The target is a DUF4168 domain-containing protein from Acetobacteraceae, or possibly one domain of it: MENDMASFQTGNSGDAQPGSRPDNDMVSRVGVAAGKIALIQQEFTIQAQAETESDAREALAARARADAERAIDEQGISIQDYNAVLTAAETDKDLEQRLLEAAREVI

The starting design is a 91-residue minibinder: QKKKKKKKKKKLEELDEELIELFNFFIKAVYIRAKIIFRNSSDSRELIRRILEYLYAQFLKLISPDDDDAANQIKEILEEELEALEEEEEE

In silico complex, binder last:
């Protein structure tokens, strides 16, 4: 069982911190999920405008959150990774550009 | 009637907390989508700002009118996103 030596050597390319810059596949998945979540937001806003009862608003909010979490899960990423990438993109112009390029293919 | 009033207040505070979390979640996604939609517009920053402010206004209407803390939190979330937009001169 000696295949792990190549994995160790390749995987140690100076990445000492978890949560360093996400790779392009992660960025693409986050971008697709963000685009779908923006559409979920539009539907939620329309439906919530019609509701005056707090119980109905609560049900709409819970459904919107569940739909958003499902969109993230469908991309095979965690909610934590999704949020971390979007937050990092607010202060990292190169990351934001790659997010926009990836999301453009879907949005 | 006192017990009923306390129960209603607690329920409304729990809904406001969910709305704050949802707003924070949505505004980042809406920002990304709006930048793509208006990427070729000469006034894209202004159009994106209007969309973010519209989302804020919709959520502010959903927040309990007596919950100043929740209203302040969604205002702070909006202001942070608008600051990011103002710093991102892509043109």
């Amino acid at each position: 069982m000696e295949n792990d030596m190549a994995s160790f050597q390749t995987g140690n390319s100076g990445d000492a911190q978890p949560g360093s810059r996400p790779d392009n596949d992660m960025v693409s998945r986050v971008g697709v999920a963000a685009g779908k979540i923006a559409l979920i937001q539009q539907e939620f806003t329309i439906q919530a405008q019609a509701e005056t009862e707090s119980d109905a608003r609560e049900a709409l909010a819970a459904r919107a959150r569940a739909d958003a979490e499902r969109a993230i899960d469908e991309q095979g990423i965690s909610i934590q990774d999704y949020n971390a990438v979007l937050t990092a993109a607010e202060t990292d112009k190169d990351l934001e550009q790659r997010l926009l390029e990836a999301a453009r293919e879907v949005i | 009637q006192k017990k009923k009033k306390k129960k209603k207040k607690k329920k409304l505070e729990e809904l406001d907390e969910e709305l704050i979390e949802l707003f924070n979640f949505f505004i980042k996604a809406v920002y990304i989508r709006a930048k793509i939609i208006f990427r070729n517009s000469s006034d894209s920053r202004e159009l994106i700002r209007r969309i973010l402010e519209y989302l804020y206004a919709q959520f502010l209407k959903l927040i309990s009118p007596d919950d100043d803390d929740a209203a302040n939190q969604i205002k702070e979330i909006l202001e942070e996103e608008l600051e990011a937009l103002e710093e991102e001169e892509e043109e």

The site is almost entirely helical. On the target, I37, I40, F44 and several alanines form a nonpolar surface, bordered by Q41, T45, Q49, R57 and R65. Nearby lie I72, Y82, L86, L100 and I107, along with the charged E90, E96 and R104. The binder lays its first helix across this surface, while its second helix meets the region around target F44. Nothing here has been tested for binding: every structure and outcome comes from a predictive model.

Trial 1 makes F59I in the binder's second helix, where the phenylalanine rests against target F44. Predicted affinity falls sharply, and the model can no longer place the binder with confidence. Isoleucine is still hydrophobic, but it is shorter and branches near the backbone, so it probably cannot replace the contact between two aromatic rings.

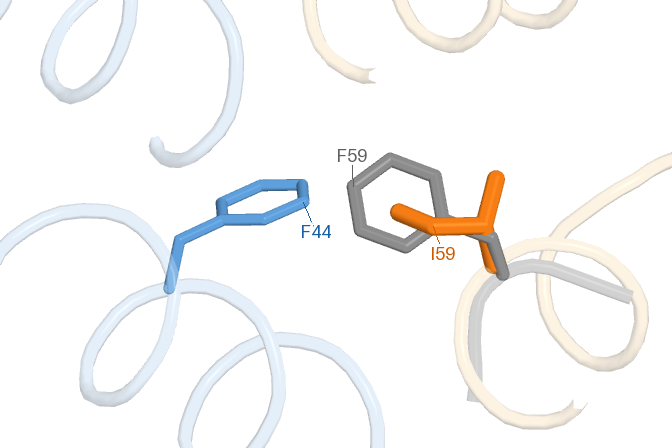
F59I beside target F44, with the old side chain in gray, the new one in orange and the target in blue. The close-ups each come from a single predicted structure, whose polar contacts are dashed; the text follows the consensus of the predictions, so the two can differ.

Trial 2 combines F26N/A29G/L55I/E90A. Binder F26 nestles among target I37, I40, Q41, F44 and A64, A29 meets target A34, I37 and A38, and L55 touches target Q41. The binder's own E90 has no lasting contact. The predicted effect is strongly negative, with no reliable complex to inspect. Asparagine puts a small polar group in a greasy hollow, and glycine gives up a methyl group and tends to loosen helices. Either could be costly, but their effects cannot be separated from the rest.

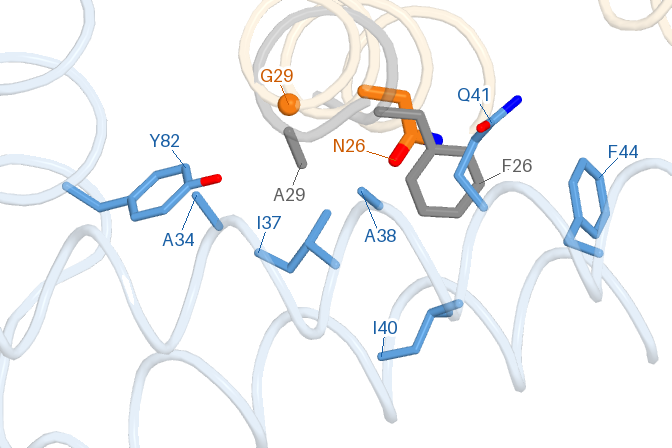
F26N and A29G, with target A34, I37, A38, I40, Q41 and F44.

Trial 3 introduces L22Y/I32T in the first helix. Binder L22 lies against target F44, A61 and R65, and I32 against target L100. By the model, this variant is much less likely to bind, and its position is uncertain. Tyrosine may be too bulky for the leucine's space, or threonine too small and polar to cover target L100.

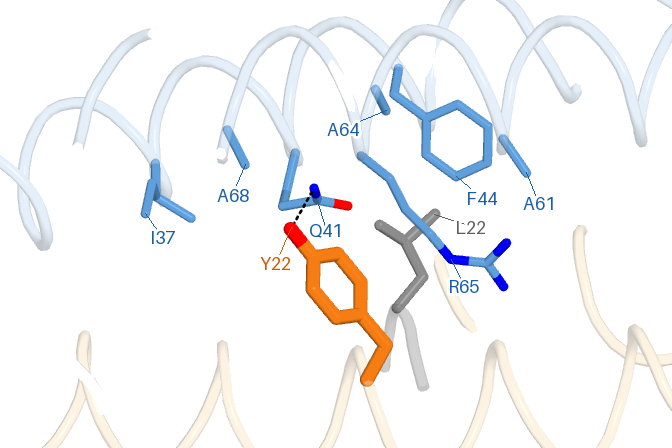
L22Y, with target residues including F44, A61, A64 and R65.

In trial 4 the mutation is K28W. The binder's lysine leans on target L86 and forms a salt bridge with target E90. Predicted affinity drops steeply, leaving no trustworthy pose. Tryptophan cannot pair with a carboxylate as a cation does, and its rigid rings may not fit where a flexible chain did.

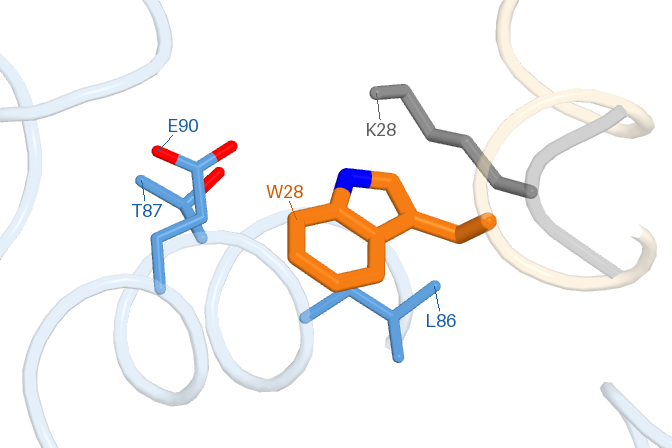
K28W near target L86, T87 and E90.

Trial 5 makes R39Y in the loop after the binder's first helix. The arginine touches target R104, bringing two positive charges together. The predicted effect is negative. Tyrosine finds no steady partner, and binder F25 shifts from target I37 and A68 toward I79. The lost contact with target R104 may outweigh any relief of repulsion, although the contacts do not settle the matter.

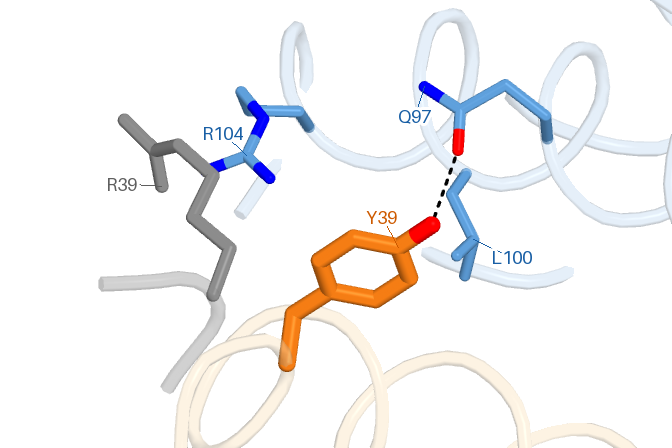
R39Y, with target Q97, L100 and R104.

Trial 6 brings together E21D/K35R/Q58L/A84Y. Binder E21 forms a salt bridge with target R65, while K35 forms one with target E96 and touches L100. Binder Q58 lies against target T45 and Q49, hydrogen bonding to the latter, and A84 just grazes target E90. The model finds this design less likely to bind. Both salt bridges survive, L58 trades its old partners for target F44 and A48, and Y84 touches and hydrogen bonds to target E90. Binder F25 again moves from target I37 to I79. Losing the contacts with target T45 and Q49 might matter, but no single mutation can be blamed.

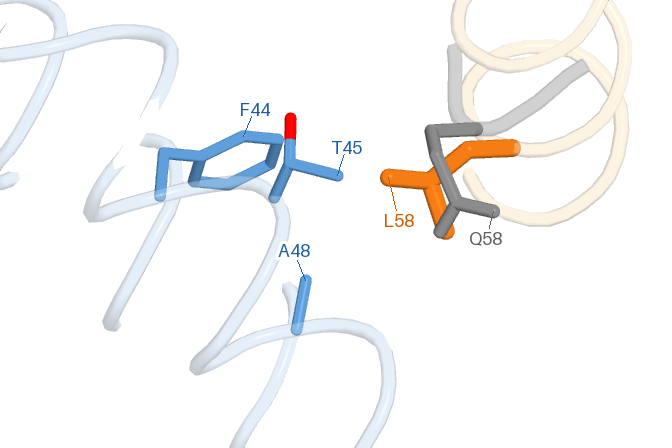
Q58L with target F44, T45 and A48, the old binder superimposed on the new pose.

Trial 7 tests F26V/I36M/L62F/E88D. Binder F26 fills the hollow by target I37 and F44, I36 meets target L100, A103 and R104, L62 meets target F44, A48 and R57, and E88 sits near the like-charged target E96. There is a large fall in predicted affinity, and no dependable placement. Valine probably leaves the hollow underfilled, while the larger side chains at 36 and 62 could crowd the interface.

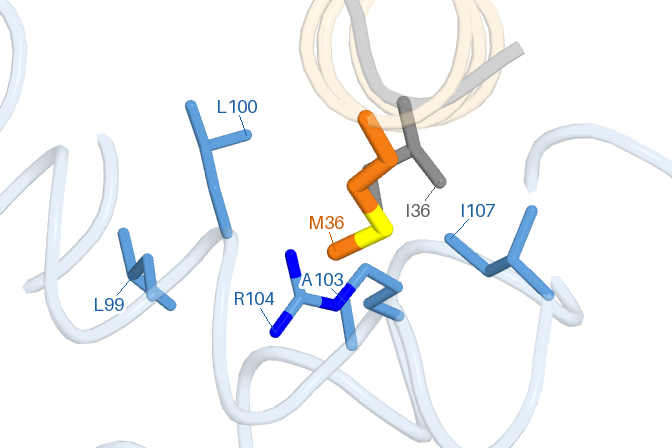
I36M with target L100, A103, R104 and I107, the variant overlaid on the earlier design's pose.

Trial 8 pairs E18F/L62A. Binder E18 lies close to another acid, target E58, and L62 covers target F44, A48 and R57. The modelled design is far less likely to bind and has no well-defined pose. Any benefit from removing the repulsion is evidently swamped, perhaps because alanine leaves a gap or because phenylalanine suits the charged edge poorly.

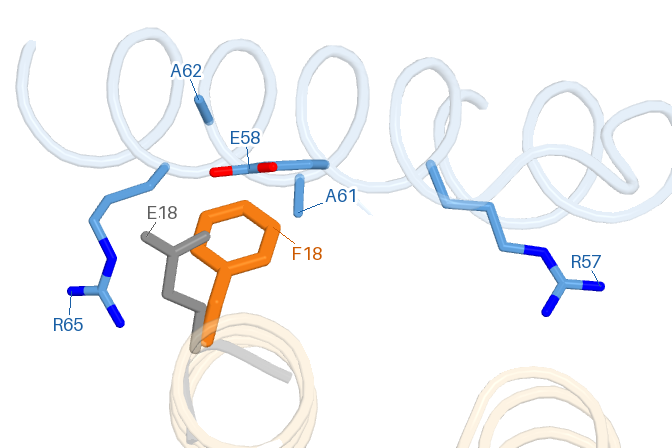
E18F with target R57, E58, A61 and R65, the variant overlaid on the earlier design's pose.

Trial 9 makes I36V/Q58I. Binder I36 contacts target L100, A103 and R104, while Q58 touches target T45 and hydrogen bonds to Q49. Predicted affinity rises, and this design replaces the starting one as the current lead. V36 keeps target L100 and R104 and exchanges A103 for I107. I58 loses the hydrogen bond but spans target F44, T45, A48 and Q49, adding nonpolar contact without abandoning the old partners as leucine did in trial 6. That is a plausible source of the gain, though the mutations are not tested apart. Elsewhere, binder E18 reaches target R65, E21 nears target E69, and F25 shifts toward target I79.

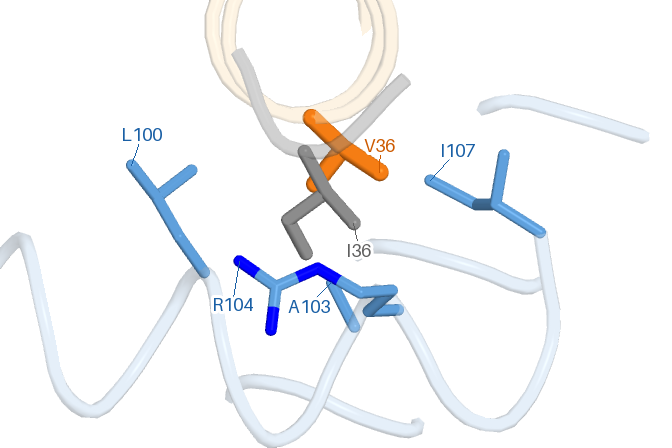
I36V among target L100, A103, R104 and I107.

Trial 10 applies V36W to the current lead, whose valine sits against target L100, R104 and I107. The predicted effect is large and negative, and the model cannot settle on a complex. This mutation stands alone, so it suggests that room here is limited: isoleucine and valine both fit, whereas tryptophan would probably push the helices apart.

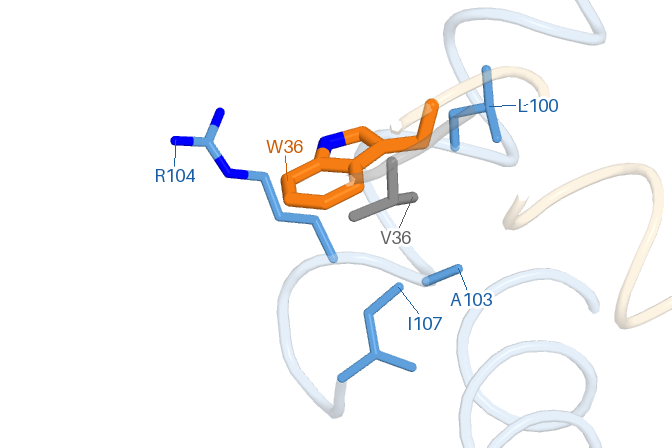
V36W among target L100, A103, R104 and I107.

Trial 11 makes V30A, at a first-helix position that touches target Q41. By the model, the design is more likely to bind, and it becomes the current lead. Alanine only brushes target Q41. Binder E21 and E81 are no longer close to the like-charged target E69 and E90, respectively, and L22 loses contact with target A64. A smaller side chain may let the helix settle more comfortably, and alanine also favors a helical backbone more than valine does.

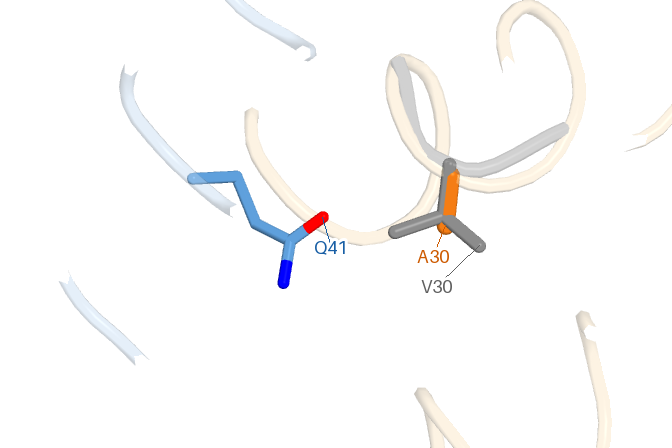
V30A beside target Q41.

Trial 12 combines E18N/F26R. Binder E18 now shares a backbone hydrogen bond with target R65, and F26 still occupies the hollow by target I37, I40 and F44. Predicted affinity falls a long way, with no credible pose. Burying a charged arginine in nonpolar surroundings is the likelier cause. Every variant lacking F26 has fared badly, though each also carries other mutations.

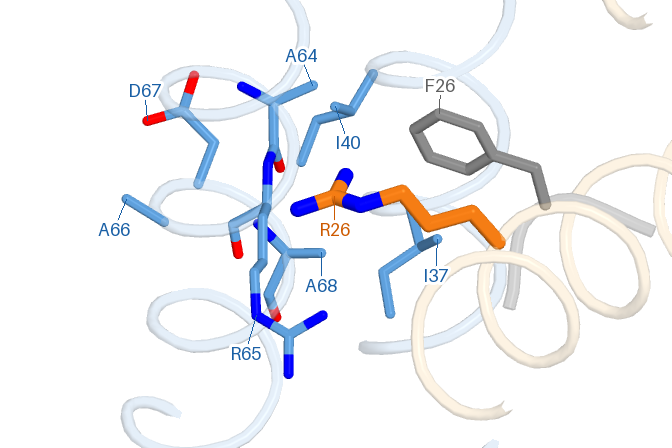
F26R with target I37, I40, A64 and R65, the variant overlaid on the earlier design's pose.

Trial 13 introduces K6R/K28R/Y54E/A84L. In the current lead, binder K28 touches target L86 but no longer bridges to E90, Y54 rests on target T45 and Q49, and K6 and A84 make no steady contact. The predicted effect is positive, so these mutations join the current lead. R28 keeps target L86, restores the salt bridge to E90, and hydrogen bonds to T87 and the backbone of N83. E54 retains only target T45, while R6 and L84 have no stable partners. Arginine's long reach and multiple hydrogen bond donors offer the clearest explanation, and the loss of positive charge in K28W fits it, but its contribution is not isolated.

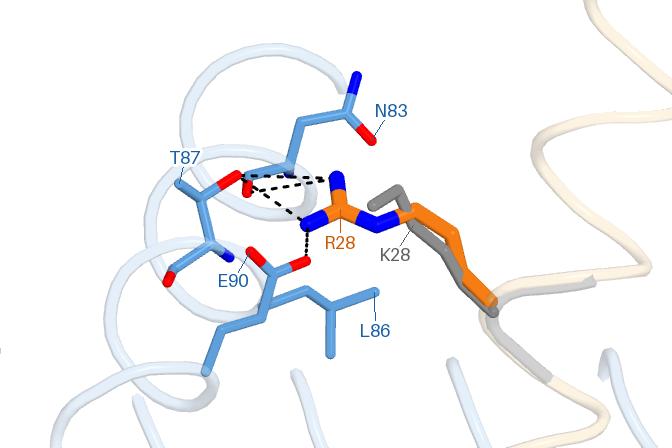
K28R with target N83, L86, T87 and E90.

Trial 14 makes K5M near the binder's N-terminus, where the lysine has no lasting contact with the target. Predicted affinity is essentially unchanged, and the current lead stands. Methionine finds no partner either, as expected for a position away from the interface.

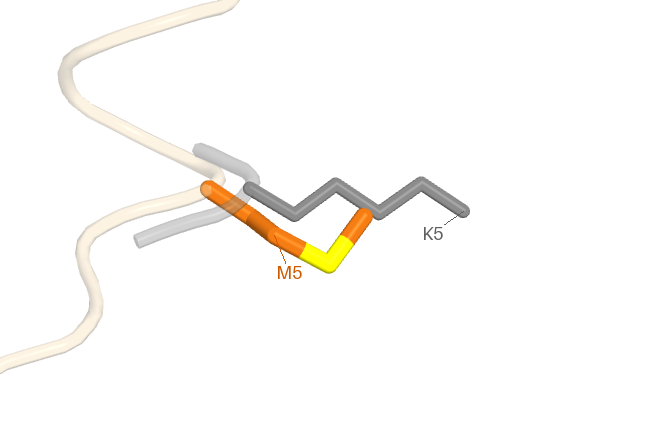
K5M, with no target residue close enough to draw.

Trial 15 tries K9F, one helical turn along, at another binder lysine without a steady partner. The predicted effect is neutral, and the mutation is not kept. Phenylalanine also fails to engage the target, so its added hydrophobic surface presumably goes unused.

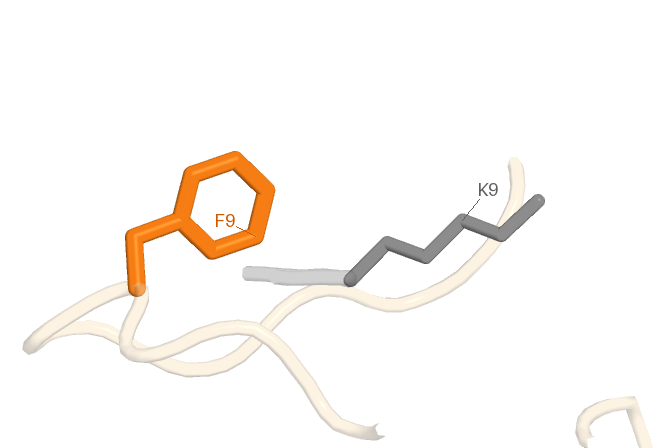
K9F, with the old binder superimposed on the new pose and no target residue near enough to draw.

Trial 16 makes I32M, where the binder's isoleucine now touches target A34 and L100. The model finds the design about as likely to bind as before, so the current lead keeps isoleucine. Methionine preserves those contacts and also reaches target L99. The extra contact may be offset by the cost of ordering a more flexible side chain.

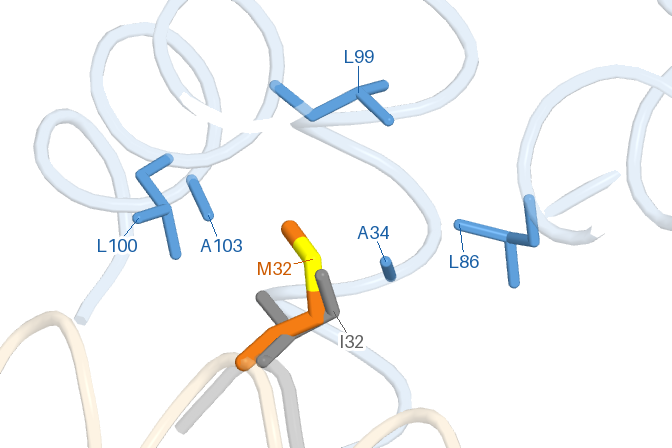
I32M with target A34, L86, L99, L100 and A103.

The best design overall is the one from trial 13, carrying K6R/K28R/V30A/I36V/Y54E/Q58I/A84L. Its interface is modelled with confidence, and its predicted affinity is far above that of the start. Its sequence is: QKKKKRKKKKKLEELDEELIELFNFFIRAAYIRAKVIFRNSSDSRELIRRILEELYAIFLKLISPDDDDAANQIKEILEEELELLEEEEEE

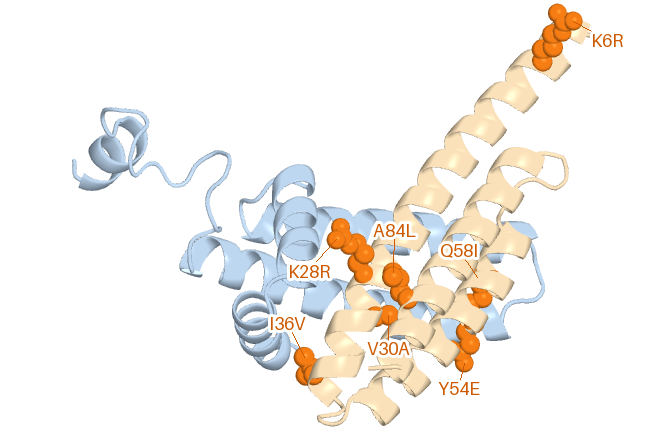
The final complex, with the target in pale blue, the binder in pale orange and the side chains that differ from the start as orange spheres.

For this target, the predictions favor a closely fitted hydrophobic center. Keep aromatic rings at binder position 59, against target F44, and at 26, in the hollow by target I37 and I40, although the evidence for 26 comes from combined mutations. Binder L22, F25, A29 and L62 complete this surface in the best design. Isoleucine at 58 appears to suit the patch from target F44 to Q49, and isoleucine or methionine at 32 covers target L100. The model prefers alanine to valine at 30 and accommodates a compact aliphatic residue at 36.

Around the edge, the favored design matches charges: binder R28 with target E90 and its polar neighbors, K35 with target E96, and E21 with target R65. The predictions argue against tryptophan at 28 or 36, isoleucine at 59 and tyrosine at 39, and more tentatively against small or polar replacements in the center. Hydrophobic residues at binder positions 5 and 9, away from the target, bring no predicted benefit.